The surface this antibody Fv covers is the first helix of a Streptococcus acyl carrier protein, together with the short N-terminal stretch before it and the loop after it. Charged side chains surround a small, largely nonpolar patch. Every structure and outcome here is computed, so each change in binding is a prediction rather than a measurement.

Target sequence: MTKDEIYARIQKILVEQKGEDFLISPDLSLNDQIAEDSVEVMEFVISLEDEFGMDISDHDIENLTTLSDIVSYIQNKNVR

Starting design: VH: QITLKESGPTLVKPTQTLTLTCTVSGFSLTEFSVHWIRQPPGKALEWLGVIDDDGQEAYNAAFMSRLTITKDNSKNQVVLTMNNMDPVDTATYYCARYDVRVLAFDYWGQGTLVTVSS VL: DIQMTQSPSSLSASVGDRVTITCKASQDIGRLLAWYQQKPGKAPKLLIYDASTRDTGVPDRFSGSGYGTDFTFTISSLQPEDIATYFCQQTLEYPHTFGQGTKLEIK

Folding the sequences together gives this model.
Amino acid sequence: MTKDEIYARIQKILVEQKGEDFLISPDLSLNDQIAEDSVEVMEFVISLEDEFGMDISDHDIENLTTLSDIVSYIQNKNVR
Amino acid sequence: QITLKESGPTLVKPTQTLTLTCTVSGFSLTEFSVHWIRQPPGKALEWLGVIDDDGQEAYNAAFMSRLTITKDNSKNQVVLTMNNMDPVDTATYYCARYDVRVLAFDYWGQGTLVTVSS
Amino acid sequence: DIQMTQSPSSLSASVGDRVTITCKASQDIGRLLAWYQQKPGKAPKLLIYDASTRDTGVPDRFSGSGYGTDFTFTISSLQPEDIATYFCQQTLEYPHTFGQGTKLEIK
């Protein structure tokens, strides 16, 4: 799965959750720009798990700071 | 100034292999993906495949048995190889940059017409 | 594969007219749609991305709207330099697919 594909699917999730004017970039922060509290973090993480068919541990979530970190994490779990 | 330029043969015989080179300038192949797209005369654009910043590839299933995309980051070159060419493969071939900030092809090469005939 | 159905195939309009082109996706693509302008003998140029956002340097007369499956591209006041073919494209998944194009001519 290429990074382009992962970014596109995440953009669609974020527009559904945050509204149609939400624009992504690799440097968006998870805990500041993507989500405002732990409920929103978990909602987003669940959406990622469902979209990409994976489990994301609480430990791994703590190490995911930016959208680019999230995209790399998803890509590495789906390495062919 | 961001540019992409396709180069290679403009005439190919049926069954031969096409090799096209996309030379890029003004951006790094380690930061952006480059895609190949073709346009048969008078027809819609067809996406062929991609090589991403990390060198991962994806291909249109309709062409994937005949396609290889490679790159050399230090030479700013992306290479399309397409085997077993047929007259229906006659098209203008483009390379294009994809930017994840826009999720679209923001820069295109000028294109090169490849004619496949006897 | 996601099919993109664009209409009309061609249209002729006068300078100053409002021009509308539509694009329909065979499945929900959210806002992941781009519009391109292609002048004869030239490569496509990106005009609109994310369904409605103009690329840098694109005149205000070009606009896009839509969400899900139904998308609209509008030129509010047609100019002579707008003679081109216009394409939509879904950017959600591979293969990236394009509409058949709309050839725009000036009367």
């Amino acid at each position: 799965m290429t990074k382009d594909e992962i970014y596109a699917r995440i953009q669609k999730i974020l527009v559904e959750q945050k509204g149609e004017d939400f624009l992504i970039s690799p440097d968006l922060s998870l805990n500041d720009q993507i989500a405002e509290d732990s409920v929103e973090v978990m909602e987003f993480v669940i959406s990622l798990e469902d979209e990409f068919g994976m489990d994301i541990s609480d430990h791994d979530i703590e190490n995911l700071t930016t959208l680019s970190d999230i995209v790399s994490y998803i890509q590495n779990k789906n390495v062919r | 100034q961001i540019t992409l330029k396709e180069s290679g043969p403009t005439l190919v015989k049926p069954t031969q292999t096409l090799t096209l080179t996309c030379t890029v300038s003004g951006f790094s192949l380690t930061e952006f993906s480059v895609h190949w797209i073709r346009q048969p005369p008078g027809k819609a654009l067809e996406w062929l495949g991609v090589i991403d910043d990390d060198g991962q590839e994806a291909y249109n299933a309709a062409f994937m048995s005949r396609l290889t995309i490679t790159k050399d980051n230090s030479k700013n070159q992306v290479v399309l190889t397409m085997n077993n060419m047929d007259p229906v493969d006659t098209a203008t071939y483009y390379c294009a940059r994809y930017d994840v900030r826009v999720l679209a092809f923001d820069y295109w090469g000028q294109g090169t017409l490849v004619t496949v005939s006897s | 594969d996601i099919q993109m159905t664009q209409s009309p195939s061609s249209l002729s309009a006068s300078v100053g007219d409002r021009v509308t082109i539509t694009c329909k996706a065979s499945q929900d693509i959210g806002r992941l749609l781009a519009w391109y302008q292609q002048k004869p003998g030239k490569a496509p140029k990106l005009l609109i991305y994310d369904a409605s956002t103009r690329d840098t340097g694109v005149p205000d007369r070009f606009s896009g709207s839509g969400y899900g499956t139904d998308f609209t591209f509008t030129i509010s006041s047609l100019q002579p330099e707008d003679i081109a073919t216009y394409f939509c494209q879904q950017t959600l998944e591979y293969p990236h697919t394009f509409g058949q194009g709309t050839k725009l001519e000036i009367k």

Numbering is sequential along each chain and follows no antibody scheme. Binder residues are marked heavy or light.

At the start, heavy Leu103 and light Leu32 cover the middle of the site, around target Ala8 and Gln11. On one side, heavy Ser33 and His35 hydrogen-bond to target Asp4, while heavy Asp53 and Asp54 pair with target Lys3. On the other, light Asp28 pairs with target Lys12, and light Arg31 reaches the backbone of the target loop.

The first mutant is light Tyr94→Thr, in CDR-L3, and it ranks better than the start. The tyrosine hydrogen-bonds to target Thr2 and lies against Thr2 and Glu5. Threonine gives up Thr2 but hydrogen-bonds to Glu5 through both side chain and backbone. Nearby, light Leu92 comes against target Arg9, and light Glu93 forms a salt bridge with it. The shorter side chain plausibly lets this loop fit the helix more closely. The swap is kept.

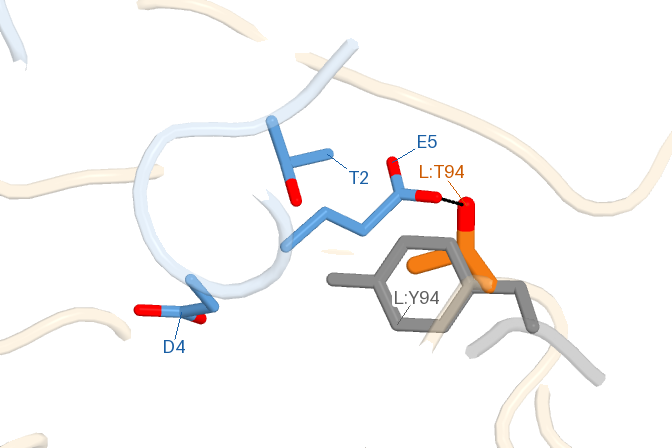
Light Tyr94→Thr beside target Thr2, Asp4 and Glu5, with the old side chain gray, the new one orange and target residues blue. Here and below, any dashes link polar atoms that lie close in one sampled model; some don't hold up in repeat predictions, and the text doesn't count them.

Heavy Ser33→Lys with light Thr94→His underperforms the best design so far in silico. In CDR-H1, lysine loses the serine's hydrogen bond to target Asp4 and hardly reaches that residue, despite the opposite charge. Histidine rests against target Thr2 and Glu5 and keeps the backbone bond to Glu5, but not the side-chain bond. The salt bridges from heavy Asp53 to target Lys3 and from light Glu93 to target Arg9 also go. Either swap could be responsible, and neither is kept.

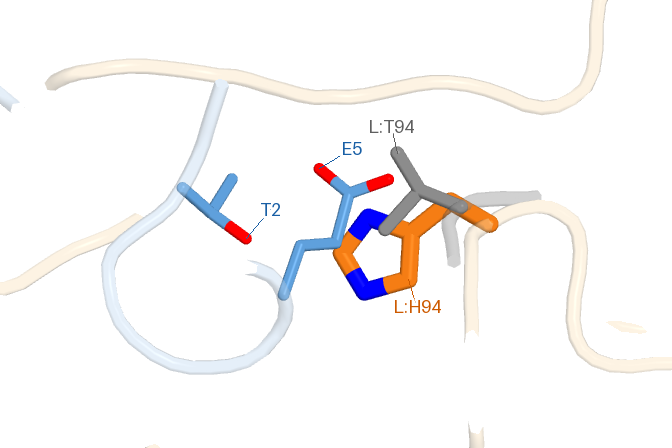
Light Thr94→His, shown with target Thr2 and Glu5.

The mutant combining heavy Gln56→Val and heavy Tyr98→Phe is superior by the score. In CDR-H2, glutamine only grazes target Gln75, whereas valine sits against both Gln75 and Thr2. In CDR-H3, phenylalanine lies against target Asp4 just as tyrosine does. Light Leu92 gains contact with target Lys12, while light Thr94 loses its backbone bond and close fit to target Glu5. The valine makes the more visible change, but this comparison cannot divide the credit. Both swaps go forward.

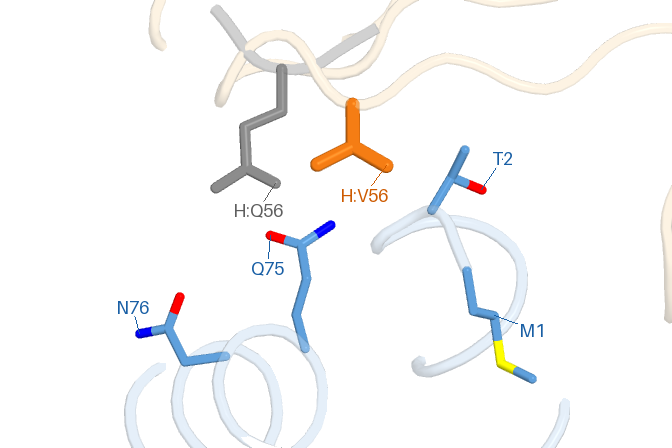
Heavy Gln56→Val near target Met1, Thr2, Gln75 and Asn76.

With light Thr53→Arg, in CDR-L2, the design is more likely to bind, by the model. Threonine has no lasting contact with the target. Arginine stretches to the loop after the helix, hydrogen-bonding to the backbone of target Asp21 and lying along Leu23. Its long aliphatic stem and hydrogen-donating tip suit a leucine beside an exposed backbone, which appears to outweigh the lost bond from light Arg31 to the backbone of target Phe22. This mutant becomes the best design so far.

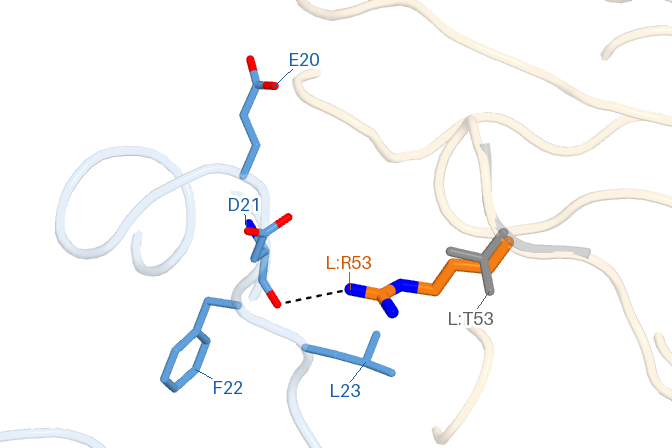
Light Thr53→Arg and target Glu20, Asp21, Phe22 and Leu23.

Light Leu32→Asp together with light Arg53→Pro ranks worse. The CDR-L1 leucine covers target Ala8, Gln11 and Lys12, and aspartate replaces all that with a hydrogen bond to Gln11. Proline gives up the arginine's hold on target Asp21 and Leu23. Heavy Leu103 also slips off target Ile24, though light Arg31 regains its bond to target Phe22. Lost nonpolar contact at both swapped positions is a likely cost, and the pair is dropped.

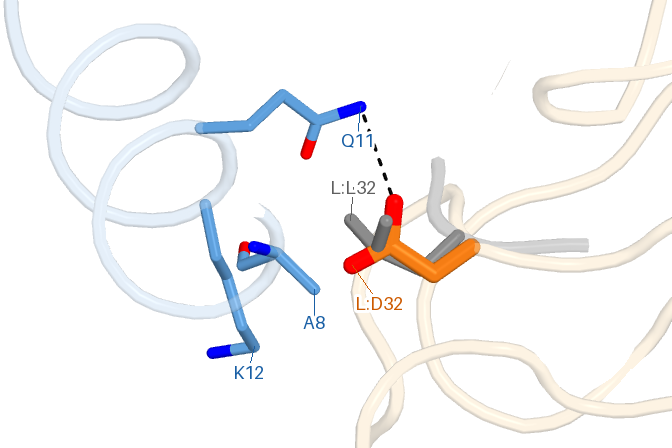
Light Leu32→Asp with target Ala8, Gln11 and Lys12.

Light Thr91→Ser, in CDR-L3, ranks about level with the best design so far. Both side chains only brush target Ala8, so the methyl group that distinguishes them seems to matter little. Light Glu93 eases away from target Glu5 at no evident cost. Threonine stays.

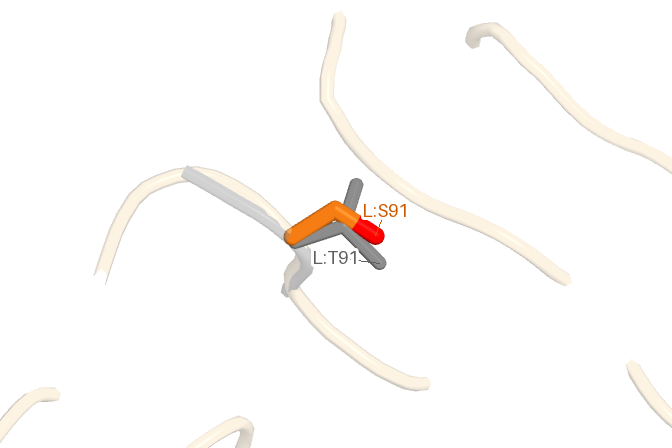
Light Thr91→Ser, with no target residue near enough to be drawn.

A mutant carrying heavy Asp53→Lys and light Leu32→Asn is inferior by the score. The heavy swap turns a salt bridge with target Lys3 into a close approach of positive charges. The light swap trades the leucine's broad nonpolar contact for hydrogen bonds to target Gln11 and the backbone of Ala8. A regained salt bridge from light Glu93 to target Arg9 does not rescue the mutant. Repulsion and poorer packing may both contribute, and neither swap is retained.

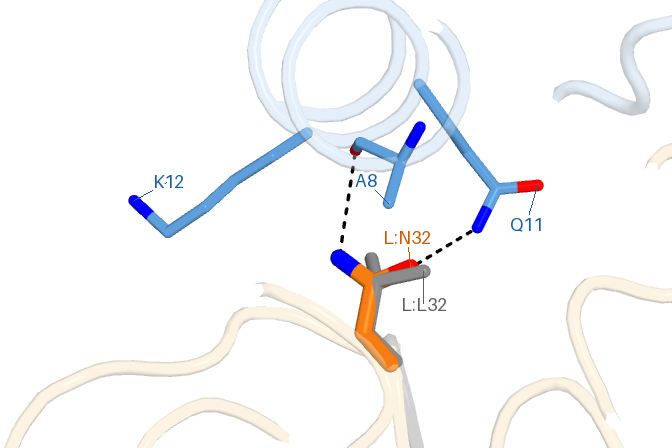
Light Leu32→Asn beside target Ala8, Gln11 and Lys12.

Light Leu92→Gly leaves the design less likely to bind, by the model. Leucine lies against target Arg9 and Lys12, whose long side chains offer nonpolar surface below their charged tips. Glycine has nothing to put there and only skims target Glu5 and Ala8. Light Asp28 also loses its salt bridge with target Lys12, though it escapes the like charge of Glu16. The missing side chain probably accounts for the result, perhaps along with a looser loop. Leucine remains.

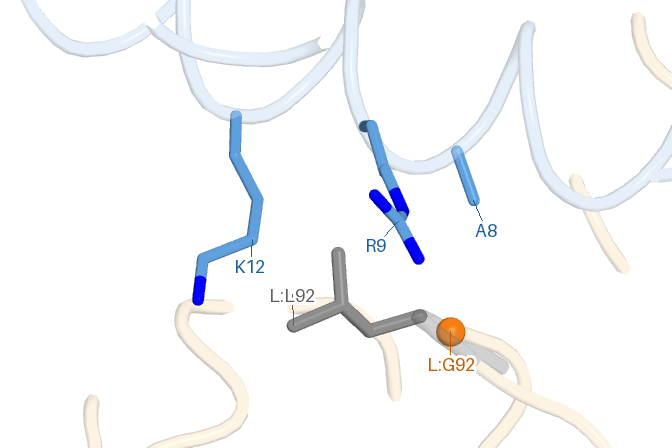
Light Leu92→Gly near target Ala8, Arg9 and Lys12.

Made together, heavy His35→Lys and heavy Leu103→Pro underperform in silico. Lysine converts the hydrogen bond with target Asp4 into a salt bridge, which looks favorable by itself. However, the CDR-H3 leucine spans target Tyr7, Ala8, Gln11 and Ile24, and proline keeps only Gln11 while restricting the backbone. Heavy Asp53 loses its bridge to target Lys3 as well. Uncovering the central patch is a plausible cause, although the lysine may share the blame. Both swaps are set aside.

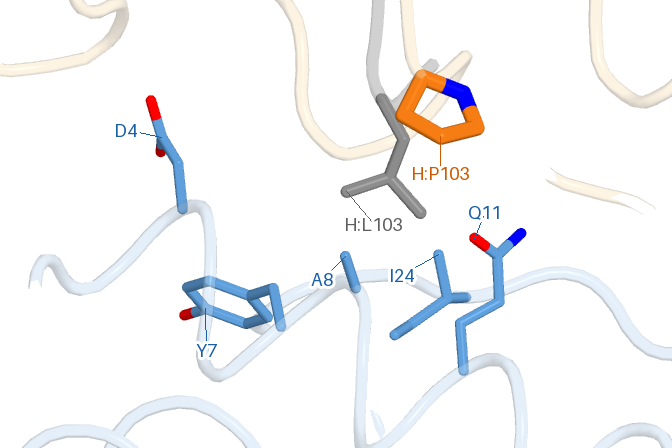
Heavy Leu103→Pro among target Asp4, Tyr7, Ala8, Gln11 and Ile24.

Heavy His35→Gln is about equal by the score. Glutamine preserves the hydrogen bond to target Asp4, and heavy Val100 gains contact with the same residue. An amide can apparently do the ring's job as a donor here. The best design so far keeps histidine.

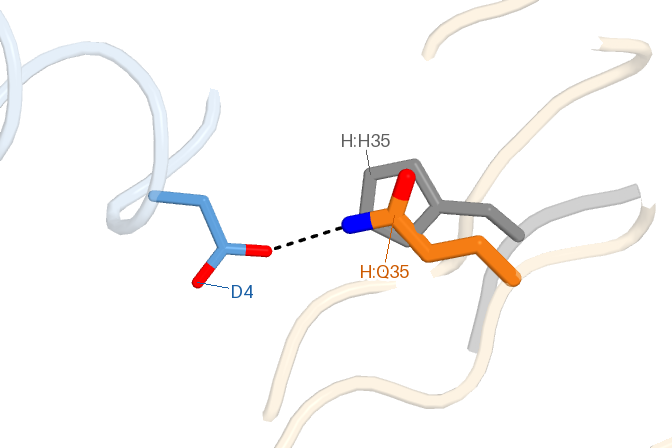
Heavy His35→Gln next to target Asp4.

The light Leu92→Glu mutant ranks worse. Glutamate stays against target Lys12 and forms a salt bridge with it, but leaves Arg9. Meanwhile light Asp28 exchanges its own bridge to target Lys12 for a backbone hydrogen bond, and heavy Leu103 loses target Ile24. The new charge pair thus seems merely to displace an existing one, at the price of nonpolar contact. The swap is not kept.

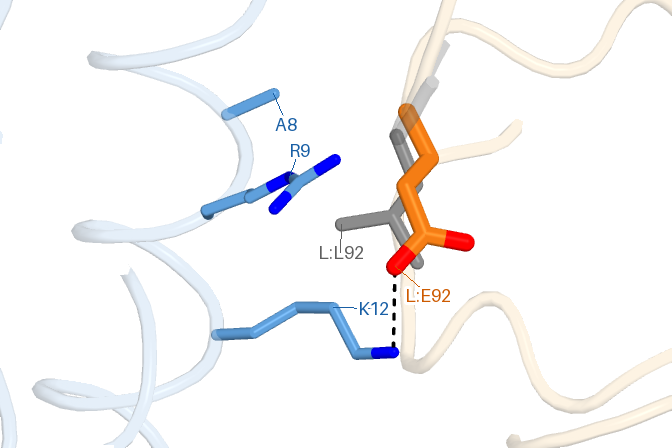
Light Leu92→Glu, shown with target Ala8, Arg9 and Lys12.

Heavy Val100→Ile plus light Leu32→Phe is far inferior by the score. Isoleucine meets target Tyr7 and Pro26 as valine does. Phenylalanine holds target Gln11 and Lys12 but loses Ala8. Elsewhere, heavy Leu103 comes away from target Tyr7 and Ile24, and heavy Val56 from target Thr2. Both swaps add bulk around the central patch and may disturb how the loops sit on it, but this mutant cannot separate their effects. Neither goes forward.

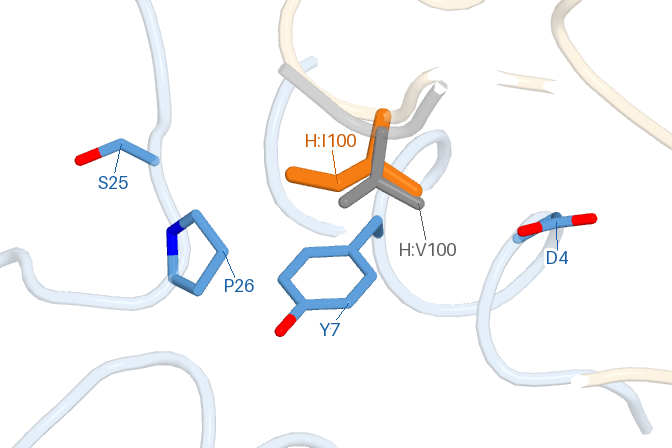
Heavy Val100→Ile with target Asp4, Tyr7, Ser25 and Pro26.

Light Leu32→Phe alone ranks far worse than the best design so far, so a large drop does not require the isoleucine. Contact with target Ala8 is again lost. Heavy Leu103 leaves target Ile24, heavy Asp52 leaves target Thr2, and the bridge from light Asp28 to target Lys12 breaks. Gains at the rim, including a salt bridge from light Arg53 to target Asp21, do not compensate. The rigid ring probably fits poorly against the helix, suggesting that shape matters here as well as hydrophobicity. Leucine stays.

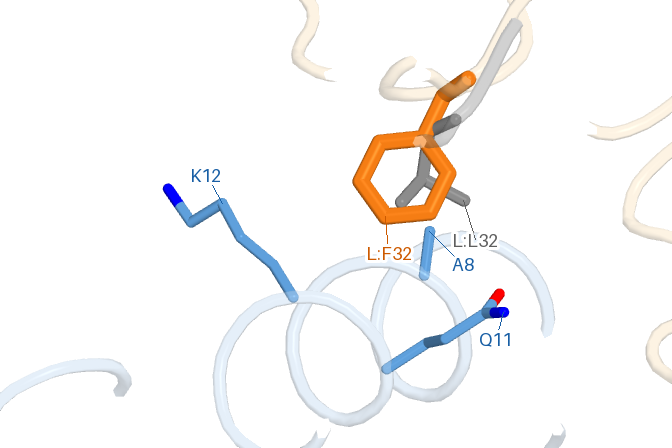
Light Leu32→Phe and target Ala8, Gln11 and Lys12.

With heavy Val56→Tyr, the design is about as likely to bind, by the model. Tyrosine retains target Thr2 and Gln75, extends to Met1 and Val79, and hydrogen-bonds to the Met1 backbone. Light Arg53 gains a bridge to target Asp21, while light Leu92 loses target Lys12. The added contacts may be worth little because they lie near the target's chain ends, or they may be offset by that loss. Valine is retained.

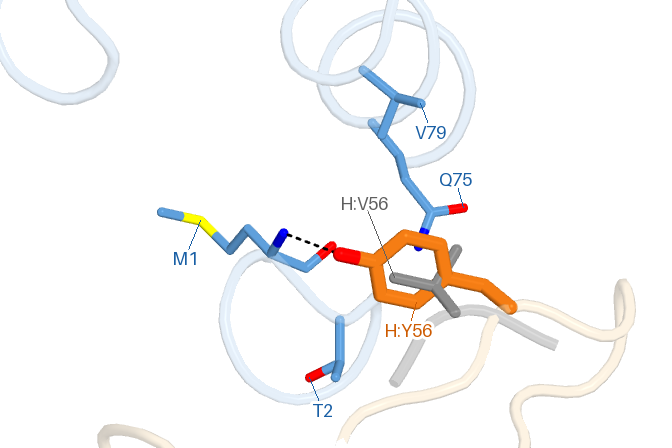
Heavy Val56→Tyr beside target Met1, Thr2, Gln75 and Val79.

Heavy Phe98→Leu performs much the same in silico. Leucine takes over the contact with target Asp4, so an aromatic ring appears unnecessary. Heavy Leu103 loses target Ile24 here too, which suggests that this loss alone does not explain the earlier setbacks. Phenylalanine remains.

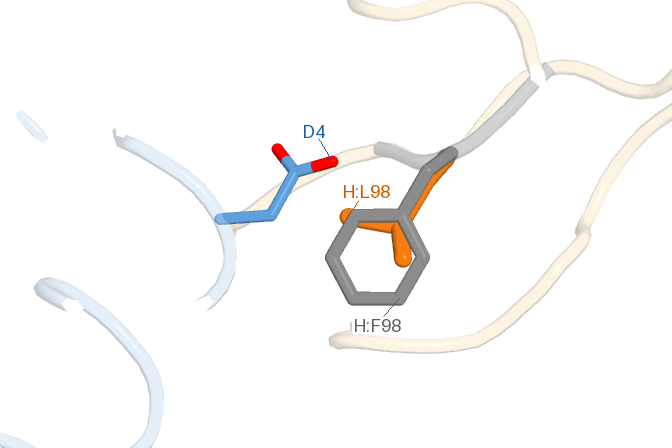
Heavy Phe98→Leu near target Asp4.

For heavy Val56→Gly, the ranking is essentially unchanged. Glycine abandons target Thr2 and Gln75, and heavy Asp52 loses its contact with target Thr2 and its hydrogen bonds to Gln75 and the Lys3 backbone. Light Thr94 does recover its closer fit to target Glu5, but the contacts do not readily explain so small an effect. Since glycine, valine and tyrosine rank alike, this position seems to contribute little. Valine stays.

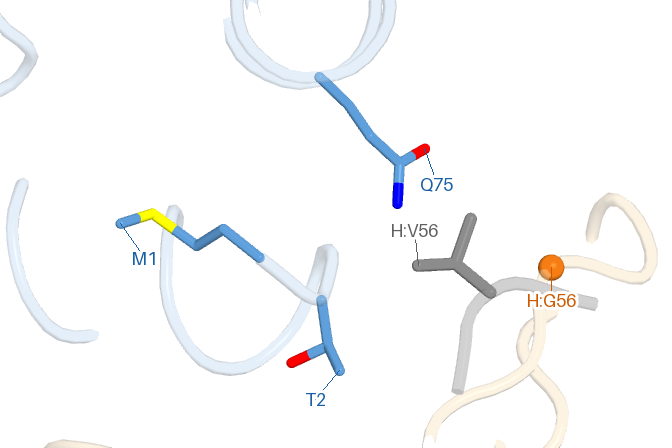
Heavy Val56→Gly with target Met1, Thr2 and Gln75.

Light Leu92→Val underperforms the best design so far in silico. Valine is nonpolar but shorter, and makes only glancing contact with target Glu5, Ala8, Arg9 and Lys12. Light Asp28 gains a backbone bond to target Lys12 and moves clear of Glu16, without making up the difference. Glycine, glutamate and valine all give up the close contact with target Arg9, so leucine's advantage probably lies in spanning both Arg9 and Lys12. The swap is dropped.

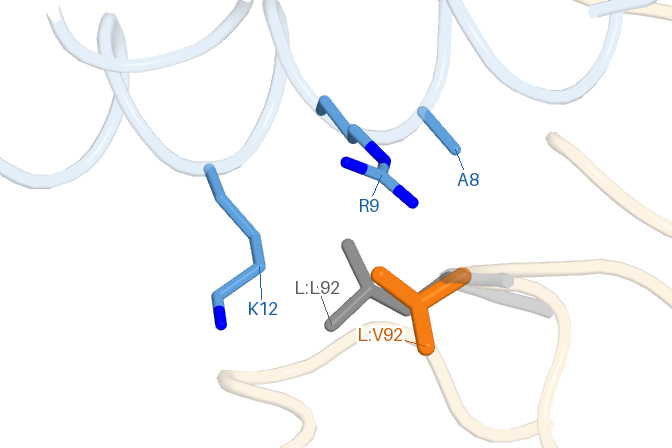
Light Leu92→Val beside target Ala8, Arg9 and Lys12.

The best design overall carries heavy Gln56→Val, heavy Tyr98→Phe, light Thr53→Arg and light Tyr94→Thr. It ranks far better than the start, and its interface is predicted with confidence.

Final design: VH: QITLKESGPTLVKPTQTLTLTCTVSGFSLTEFSVHWIRQPPGKALEWLGVIDDDGVEAYNAAFMSRLTITKDNSKNQVVLTMNNMDPVDTATYYCARFDVRVLAFDYWGQGTLVTVSS VL: DIQMTQSPSSLSASVGDRVTITCKASQDIGRLLAWYQQKPGKAPKLLIYDASRRDTGVPDRFSGSGYGTDFTFTISSLQPEDIATYFCQQTLETPHTFGQGTKLEIK

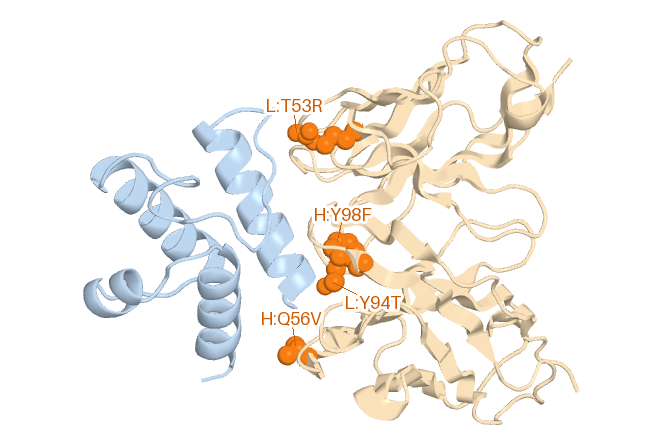
The whole final complex, with the target pale blue, the binder pale orange and side chains that differ from the start as orange spheres.

Against this target, the predictions favor a closely fitted aliphatic center: light Leu32 over target Ala8, Gln11 and Lys12, and light Leu92 across target Arg9 and Lys12. Heavy Leu103 completes it over target Tyr7, Ala8, Gln11 and Ile24, though its only test is a paired swap. Around that center they favor a small hydrogen-bonding side chain at light 94 for target Glu5, and a long donor such as arginine at light 53 for target Asp21 and Leu23. The best design also keeps acids at heavy 53 and 54 facing target Lys3, and neutral donors at heavy 33 and 35 facing target Asp4.

The model leaves latitude at heavy 56, and accepts glutamine at heavy 35, leucine at heavy 98 and serine at light 91. It most clearly disfavors phenylalanine at light 32, and also a shorter or acidic side chain at light 92. On the weaker evidence of paired swaps, it argues against polar residues at light 32, histidine at light 94, proline at heavy 103 or light 53, and lysine at heavy 33, 35 or 53. A new hydrogen bond or salt bridge is not expected to help if it costs the nonpolar fit along the helix.